Mutations in a minibinder designed against a putative gamma-glutamylcyclotransferase

The target was a putative gamma-glutamylcyclotransferase from Arthrodermataceae.

Target sequence: MENLPPEIIKKKLEKRSHMANFFAMIPEGWQPPPQRALSPGEENIGMPGYFRKHYIFFYGTLMNKDVLAKVLDLSPDDKKLKLRPAQIAGYHTRFWGSYPALLDGPQLDSHVDGMAYEALSQQEVDRLSAYETDRYILRNCMIKFLDIEDAENRMVIGETFLWNGSPQELTTQR

Starting binder sequence: MSEEEEREKKIRELVEEVKDDVKKVARRALRGSSFSPEEVQIMVKKLVARAREKRGVPPEFLSEAVSRAKQILKEV

The predicted pose of the binder on its target:
């Protein structure tokens, strides 16, 4: 199956309905990283000193459970696919074609709305990173959940995908 | 090194490790963030707690380290 150039994929998505855009954001022929042997820490999820489960904040196509399921190689009905409404502050959005691209720093917007997913293993993080490519990079962020009101429990340290390419590749509009 | 000097050193190392992240949290709050002052304080506490766990520092040092890290918020 041939992969379309990113520029062509972006233009096609601008002309589709919202739901069709989510499904089309997985390029034909995309493959997750090969399965690998788990390191000792990854086999002991929750053990101190090993992989620690944490939230990753999504603001683009990974907010769609069908896209997320395909990237993680899970059934769309899998109970592990829990997305929580959330926001982050002090960031702004630009666009790489129709793909949102998150940048750190000031602008007019006070926050970015999205969804948070709790990654349960390094393998899940690796699959998400492969889907986002090297054009995005994980960085720590403060996530505010919108589904609870208790201030102590609604704030967590997690990660999000920041733009990792040249700012000159980005536009202010889709 | 005395016990008090060793305690002080560990607390300073924790605060120094989180200093840049605390400044980022403060700057984001000032720029029209949706974070309340209470939420900013909670973020500072969580940053210090994570650094304490990462460094293996005993939990009894956490309260003083958090207090000092919160003073950084006043400098921004």
């Amino acid at each position: 199956m041939e992969n379309l150039p990113p520029e062509i994929i972006k233009k096609k998505l601008e002309k589709r309905s919202h739901m069709a855009n989510f499904f089309a954001m997985i390029p034909e022929g995309w493959q997750p990283p090969p399965q690998r042997a788990l390191s000792p820490g990854e086999e002991n999820i929750g053990m101190p000193g090993y992989f620690r489960k944490h939230y990753i904040f999504f603001y683009g196509t990974l907010m769609n459970k069908d896209v997320l399921a395909k990237v993680l190689d899970l059934s769309p009905d899998d109970k592990k696919l829990k997305l929580r409404p959330a926001q982050i502050a002090g960031y702004h959005t630009r666009f790489w074609g129709s793909y949102p691209a998150l940048l750190d720093g000031p602008q007019l917007d006070s926050h970015v709305d999205g969804m948070a997913y709790e990654a349960l293993s390094q393998q899940e993080v690796d699959r998400l990173s492969a889907y986002e490519t090297d054009r995005y990079i994980l960085r720590n962020c403060m996530i505010k959940f919108l589904d609870i009101e208790d201030a102590e429990n609604r704030m967590v340290i997690g990660e999000t995908f920041l733009w990792n390419g040249s700012p000159q590749e980005l536009t202010t509009q889709r | 090194m005395s016990e008090e000097e060793e305690r002080e050193k560990k607390i300073r190392e924790l605060v120094e490790e989180v200093k840049d992240d605390v400044k980022k949290v403060a700057r984001r709050a000032l720029r029209g963030s949706s974070f309340s002052p209470e939420e900013v304080q909670i973020m500072v506490k969580k940053l210090v707690a994570r650094a304490r766990e990462k460094r293996g520092v005993p939990p009894e040092f956490l309260s003083e380290a958090v207090s000092r890290a919160k003073q950084i918020l006043k400098e921004v």

All structures and changes in binding described here were computed, and none was measured.

1. The binder mutation I42K was predicted to be strongly deleterious relative to the starting design, the initial baseline. I42, in the binder's second helix, had rested against target A151, E152 and M155, whereas the mutant could not be placed reliably on the target. A long, charged lysine probably suited this largely nonpolar contact poorly, despite the nearby glutamate.

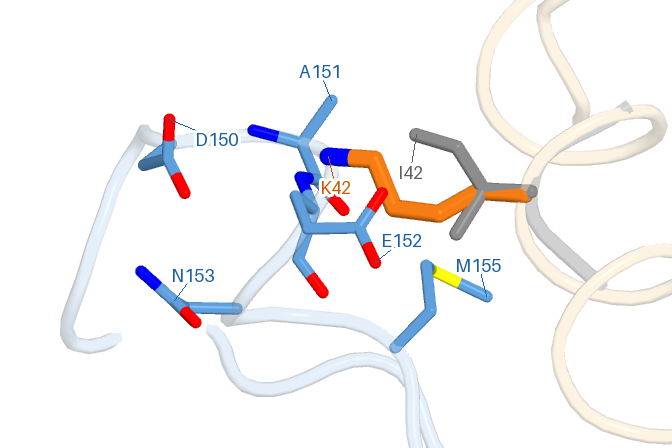
I42K overlaid on the baseline complex, with the old side chain in gray, the new one in orange and target residues, including A151, E152 and M155, in blue. Each close-up shows one of several predicted models, with close polar atoms joined by dashes; the text goes by what most predictions agree on, which may be fewer bonds.

2. Computed binding went down sharply with M43A+K45Y. In the second helix, M43 had packed against target M142 and M155, and K45 had formed a salt bridge with target E152. No dependable complex was obtained. Loss of either the methionine packing or the charge pair could have been responsible.

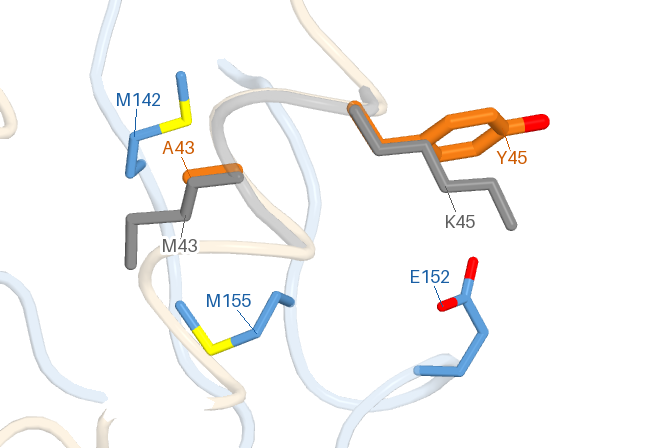
M43A+K45Y superimposed on the baseline complex, with target M142, E152 and M155.

3. The R28L mutant was predicted to bind worse. From the first helix, R28 had contacted target A89, G90 and Y91, hydrogen-bonded to Y91 and paired with the charge of D104. Leucine retained only the A89 contact, and the binder shifted, bringing its R31 against target L108. The added packing apparently could not replace the polar interactions of arginine.

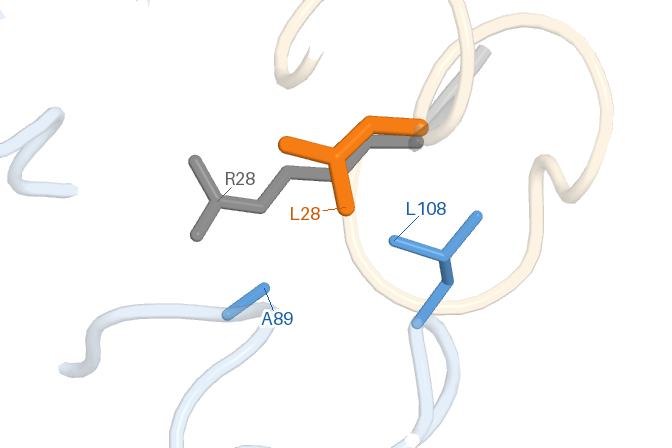
R28L with target A89 and L108, the baseline binder overlaid on the mutant's position.

4. S33M weakened the modelled interaction. S33, in the loop after the binder's first helix, had only grazed target A89 and S110, and methionine found no lasting partner. The binder moved, losing the packing of R28 on target A89 and the backbone hydrogen bond from S34 to target K144. The larger side chain may have unsettled its neighbours.

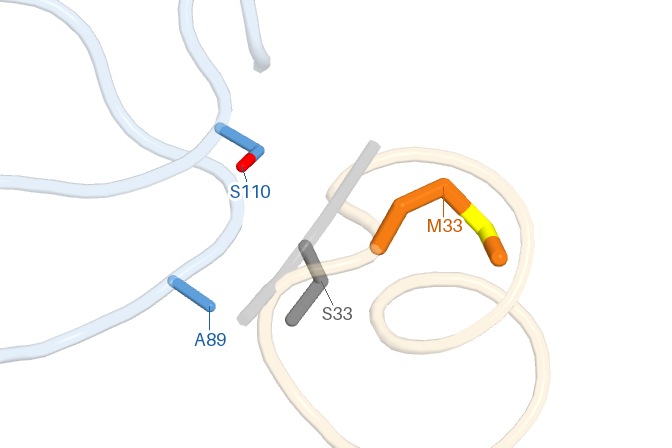
S33M beside target A89 and S110.

5. F35W was predicted to be beneficial and became the baseline. In the binder loop, F35 had lain against target A89, M142, K144 and M155, and tryptophan kept all of these except K144. Binder K24 gained a salt bridge with target D104, and binder M43 reached target V156. The broader ring plausibly covered this mostly hydrophobic patch better and helped seat the helices.

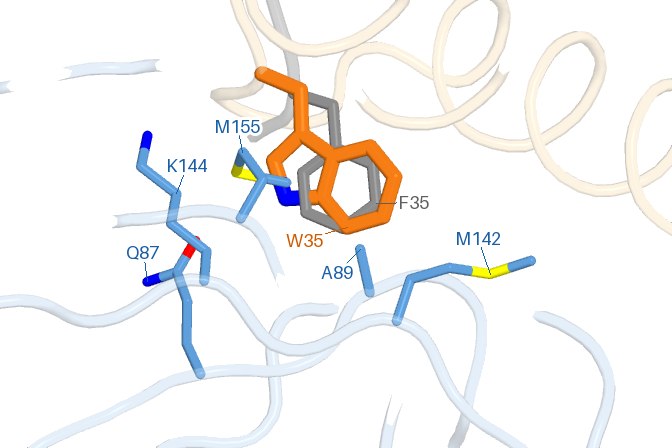
F35W among target Q87, A89, M142, K144 and M155.

6. R31K was predicted to be neutral and was not retained. In the baseline, this loop arginine only brushed target D109, and lysine made similarly faint contacts with target Q107, L108 and D109. Binder W35 gained packing against target K144 without evident benefit. A conservative exchange at the interface margin seemed to matter little.

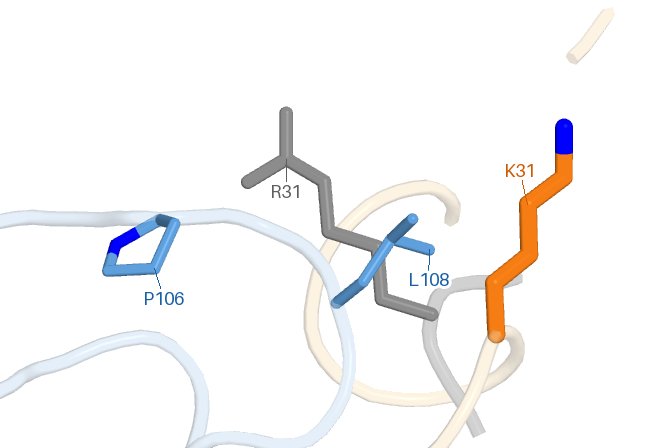
R31K near target P106 and L108.

7. M43L+L47I was expected to reduce affinity greatly. In the second helix, M43 had contacted target M142, M155 and V156, while L47 had contacted target M142 and I157. Both replacements were hydrophobic, yet the mutant had no well-defined binding mode. Side-chain shape may therefore matter here, since each mutation introduced branching nearer the backbone, but their effects were not separated.

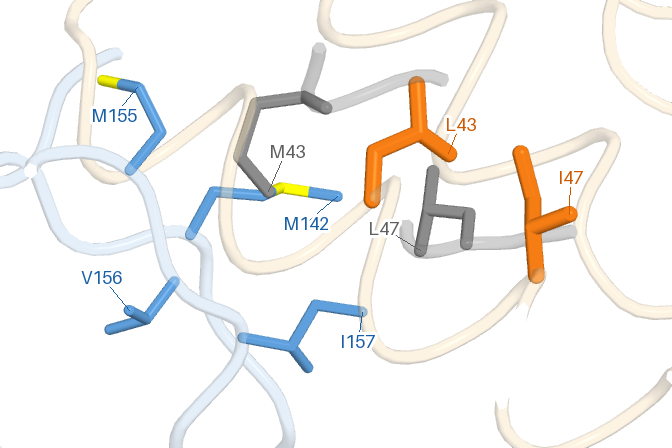
M43L+L47I overlaid on the baseline complex, with target M142, M155, V156 and I157.

8. With E53N, computed binding went down. Neither glutamate nor asparagine at this second-helix position held a persistent contact with the target, although the binder changed its placement. The contacts did not explain the result. The lost negative charge or the lower helix propensity of asparagine may have contributed.

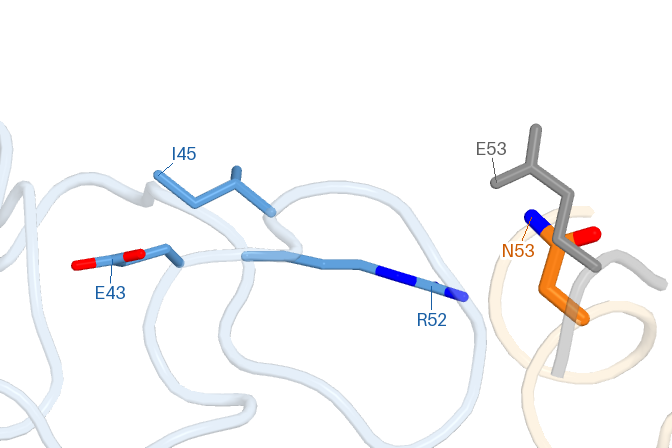
E53N with target E43, I45 and R52.

9. The charge reversal R31E left the modelled interaction about as strong as before, and the baseline was kept. The binder shifted, and a glancing contact with target D109 gave way to one with target P106. Together with R31K, this suggested that charge at this loop position was of little consequence.

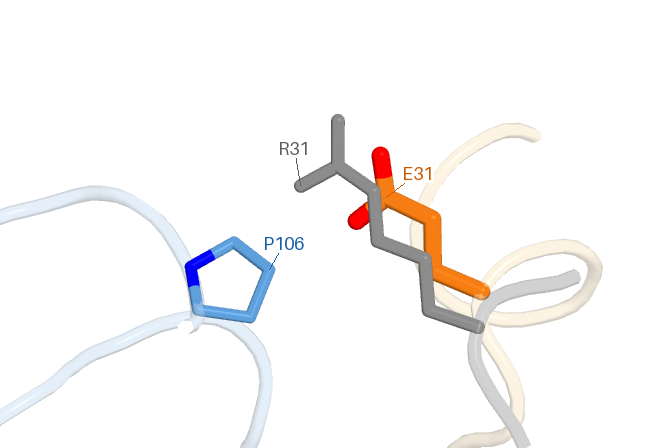
R31E beside target P106.

10. S34L was expected to enhance affinity and was carried forward with F35W. The loop serine had made a hydrogen bond to target Q87 and a backbone hydrogen bond to target K144; leucine instead packed against target A89 and H111. Binder W35 now hydrogen-bonded to target Q87 and contacted K144, while binder R28 exchanged packing on target Y91 for a hydrogen bond to the G90 backbone. The gain probably came from added nonpolar contact, with tryptophan taking over the serine's former partners.

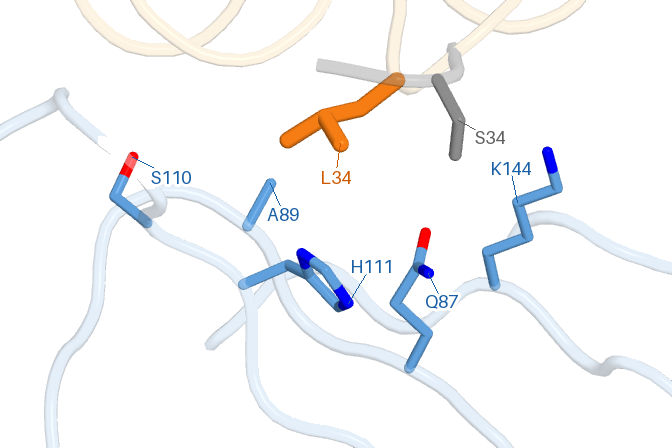
S34L among target Q87, A89, H111 and K144.

11. The V25P+E38R mutant was predicted to bind far worse. V25, in the first helix, had touched target M142, and E38, in the second, had touched target A151. The mutant's position on the target was uncertain. Proline may have distorted the first helix, or arginine may have been unfavorable near the target's basic residues; neither mutation was tested alone.

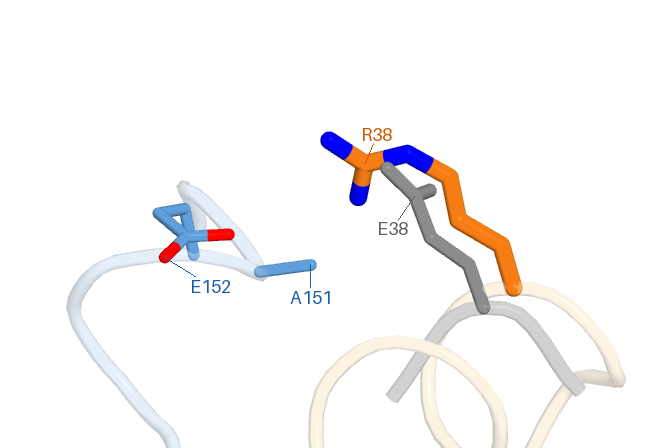
E38R from the double mutant, overlaid on the baseline complex with target A151 and E152.

12. The modelled interaction became much weaker with L34F+E38T. Loop residue L34 had fitted against target A89 and H111, and E38 against target A151, but no credible arrangement emerged for the mutant. A rigid phenyl ring might have been too bulky, and threonine might have destabilized the second helix. Both mutants lacking E38 fared badly, though each carried another change.

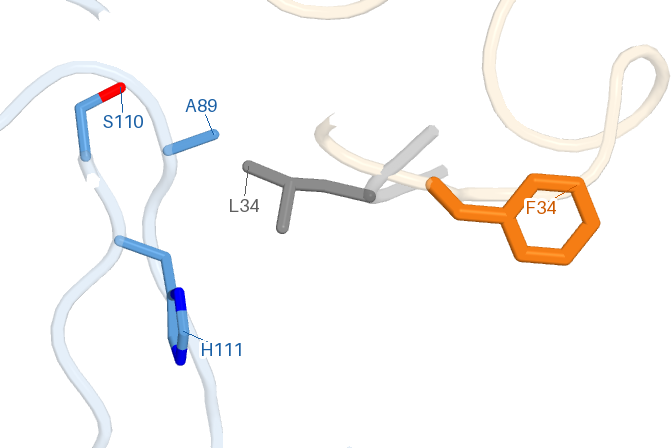
L34F from the double mutant, superimposed on the baseline complex with target A89, S110 and H111.

13. E39L+I42M, both in the second helix, was predicted to be severely deleterious. E39 had formed salt bridges with target K144 and R154 and packed on M155, while I42 had covered target A151, E152 and M155. The mutant could not be positioned with confidence. Leucine cannot form those charge pairs, which offered a likely explanation, although the longer methionine could also have interfered.

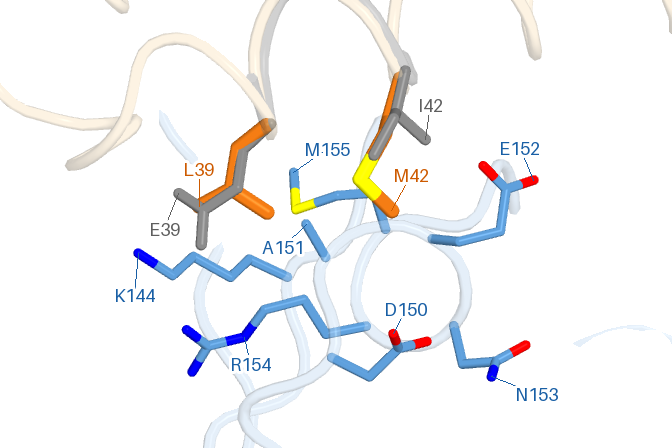
E39L+I42M overlaid on the baseline complex, with target K144, A151, E152, R154 and M155.

14. Computed binding fell steeply for K46P+E53Q. K46 had donated hydrogen bonds to the target backbone at E152 and M155, and in this baseline E53 formed a salt bridge with target R52. No reliable binding geometry was found. Proline would remove the lysine's bonds and probably kink the second helix, while glutamine would forfeit the charge pair, so either could have contributed.

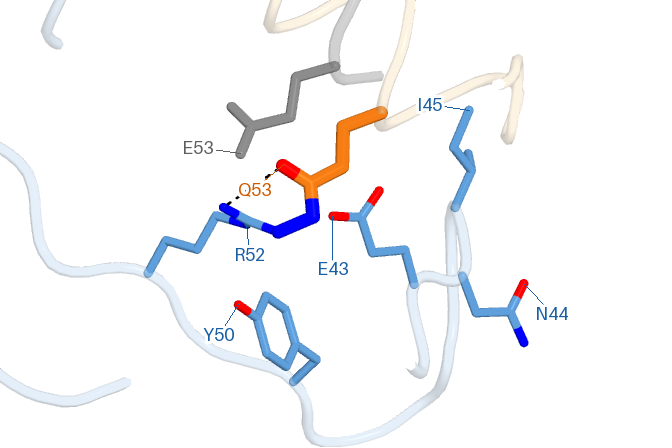
E53Q from the double mutant, with target E43, Y50 and R52.

15. The I42V+R50Q mutant was predicted to bind better and became the baseline. Both second-helix positions kept their partners: V42 lay against target A151, E152 and M155, and Q50 against target I157. Binder L34 additionally reached target Q87. Valine preserved the branched, nonpolar character of isoleucine, and glutamine packed without needing a charge. The nearly unchanged contacts did not clearly explain the gain, and neither mutation could be credited alone.

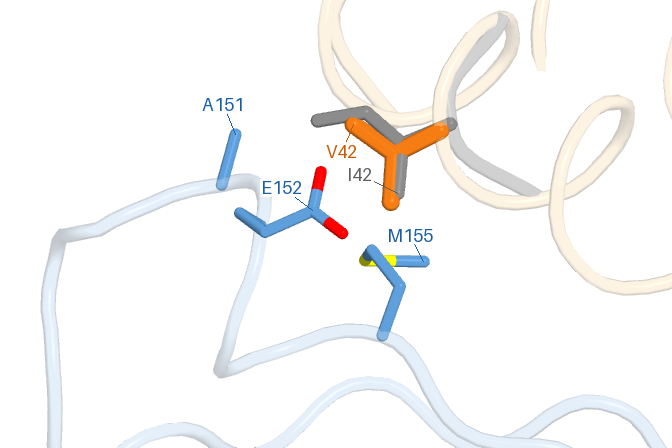
I42V from the double mutant, with target A151, E152 and M155.

16. D21L+W35E was expected to reduce affinity drastically. D21, in the first helix, had scarcely reached target M142, whereas W35 in the loop had hydrogen-bonded to target Q87 and packed against I88, A89, M142, K144 and M155. The mutant yielded no trustworthy complex. Replacing a large ring with a carboxylate on a hydrophobic surface was the likelier cause, though it was not isolated.

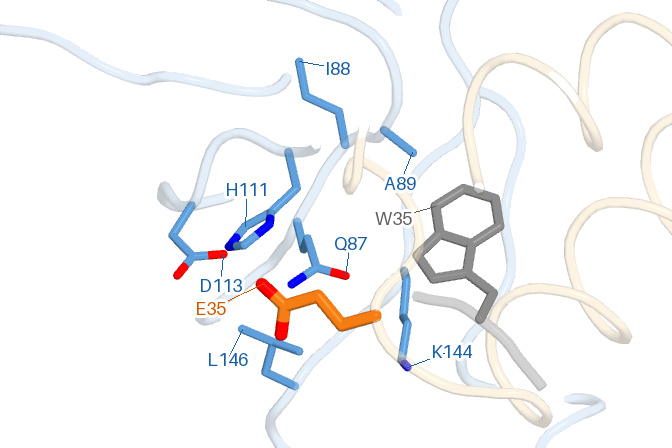
W35E from the double mutant, overlaid on the baseline complex with target Q87, I88, A89 and K144.

The best design was mutant 15, which carried S34L+F35W+I42V+R50Q. It was predicted to bind far better than the starting design, and its interface was modelled with confidence.

Final binder sequence: MSEEEEREKKIRELVEEVKDDVKKVARRALRGSLWSPEEVQVMVKKLVAQAREKRGVPPEFLSEAVSRAKQILKEV

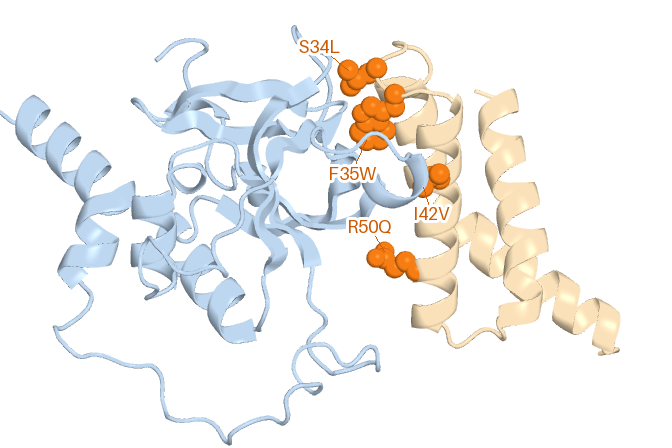
The whole final complex, with the target in pale blue, the binder in pale orange and the side chains that differ from the start as orange spheres.

Overall, the predictions favored hydrophobic coverage of the target strands around A89, M142 and M155. In the binder loop, this meant tryptophan at position 35 and leucine at 34, each supported by a single mutation. In the helices, the favored design had a compact nonpolar residue at 42, together with V25, M43 and L47, and a glutamine at 50 resting on target I157.

Around this patch, the predictions favored keeping polar partners, most directly binder R28 opposite target D104. The best design also paired binder K24 with target D104, E39 with target K144 and R154, K45 with target E152, K46 with the target backbone and E53 with target R52. Evidence for binder positions 25, 38, 39, 43, 45, 46, 47 and 50 came only from double mutants, and K24 was never varied. Binder position 31 tolerated either charge. The predictions disfavored leucine at 28, methionine at 33, lysine at 42 and asparagine at 53 and, less certainly, prolines within the helices, an acid at 35, replacement of E38 or E39, and reshaping of the side chains at 43 and 47.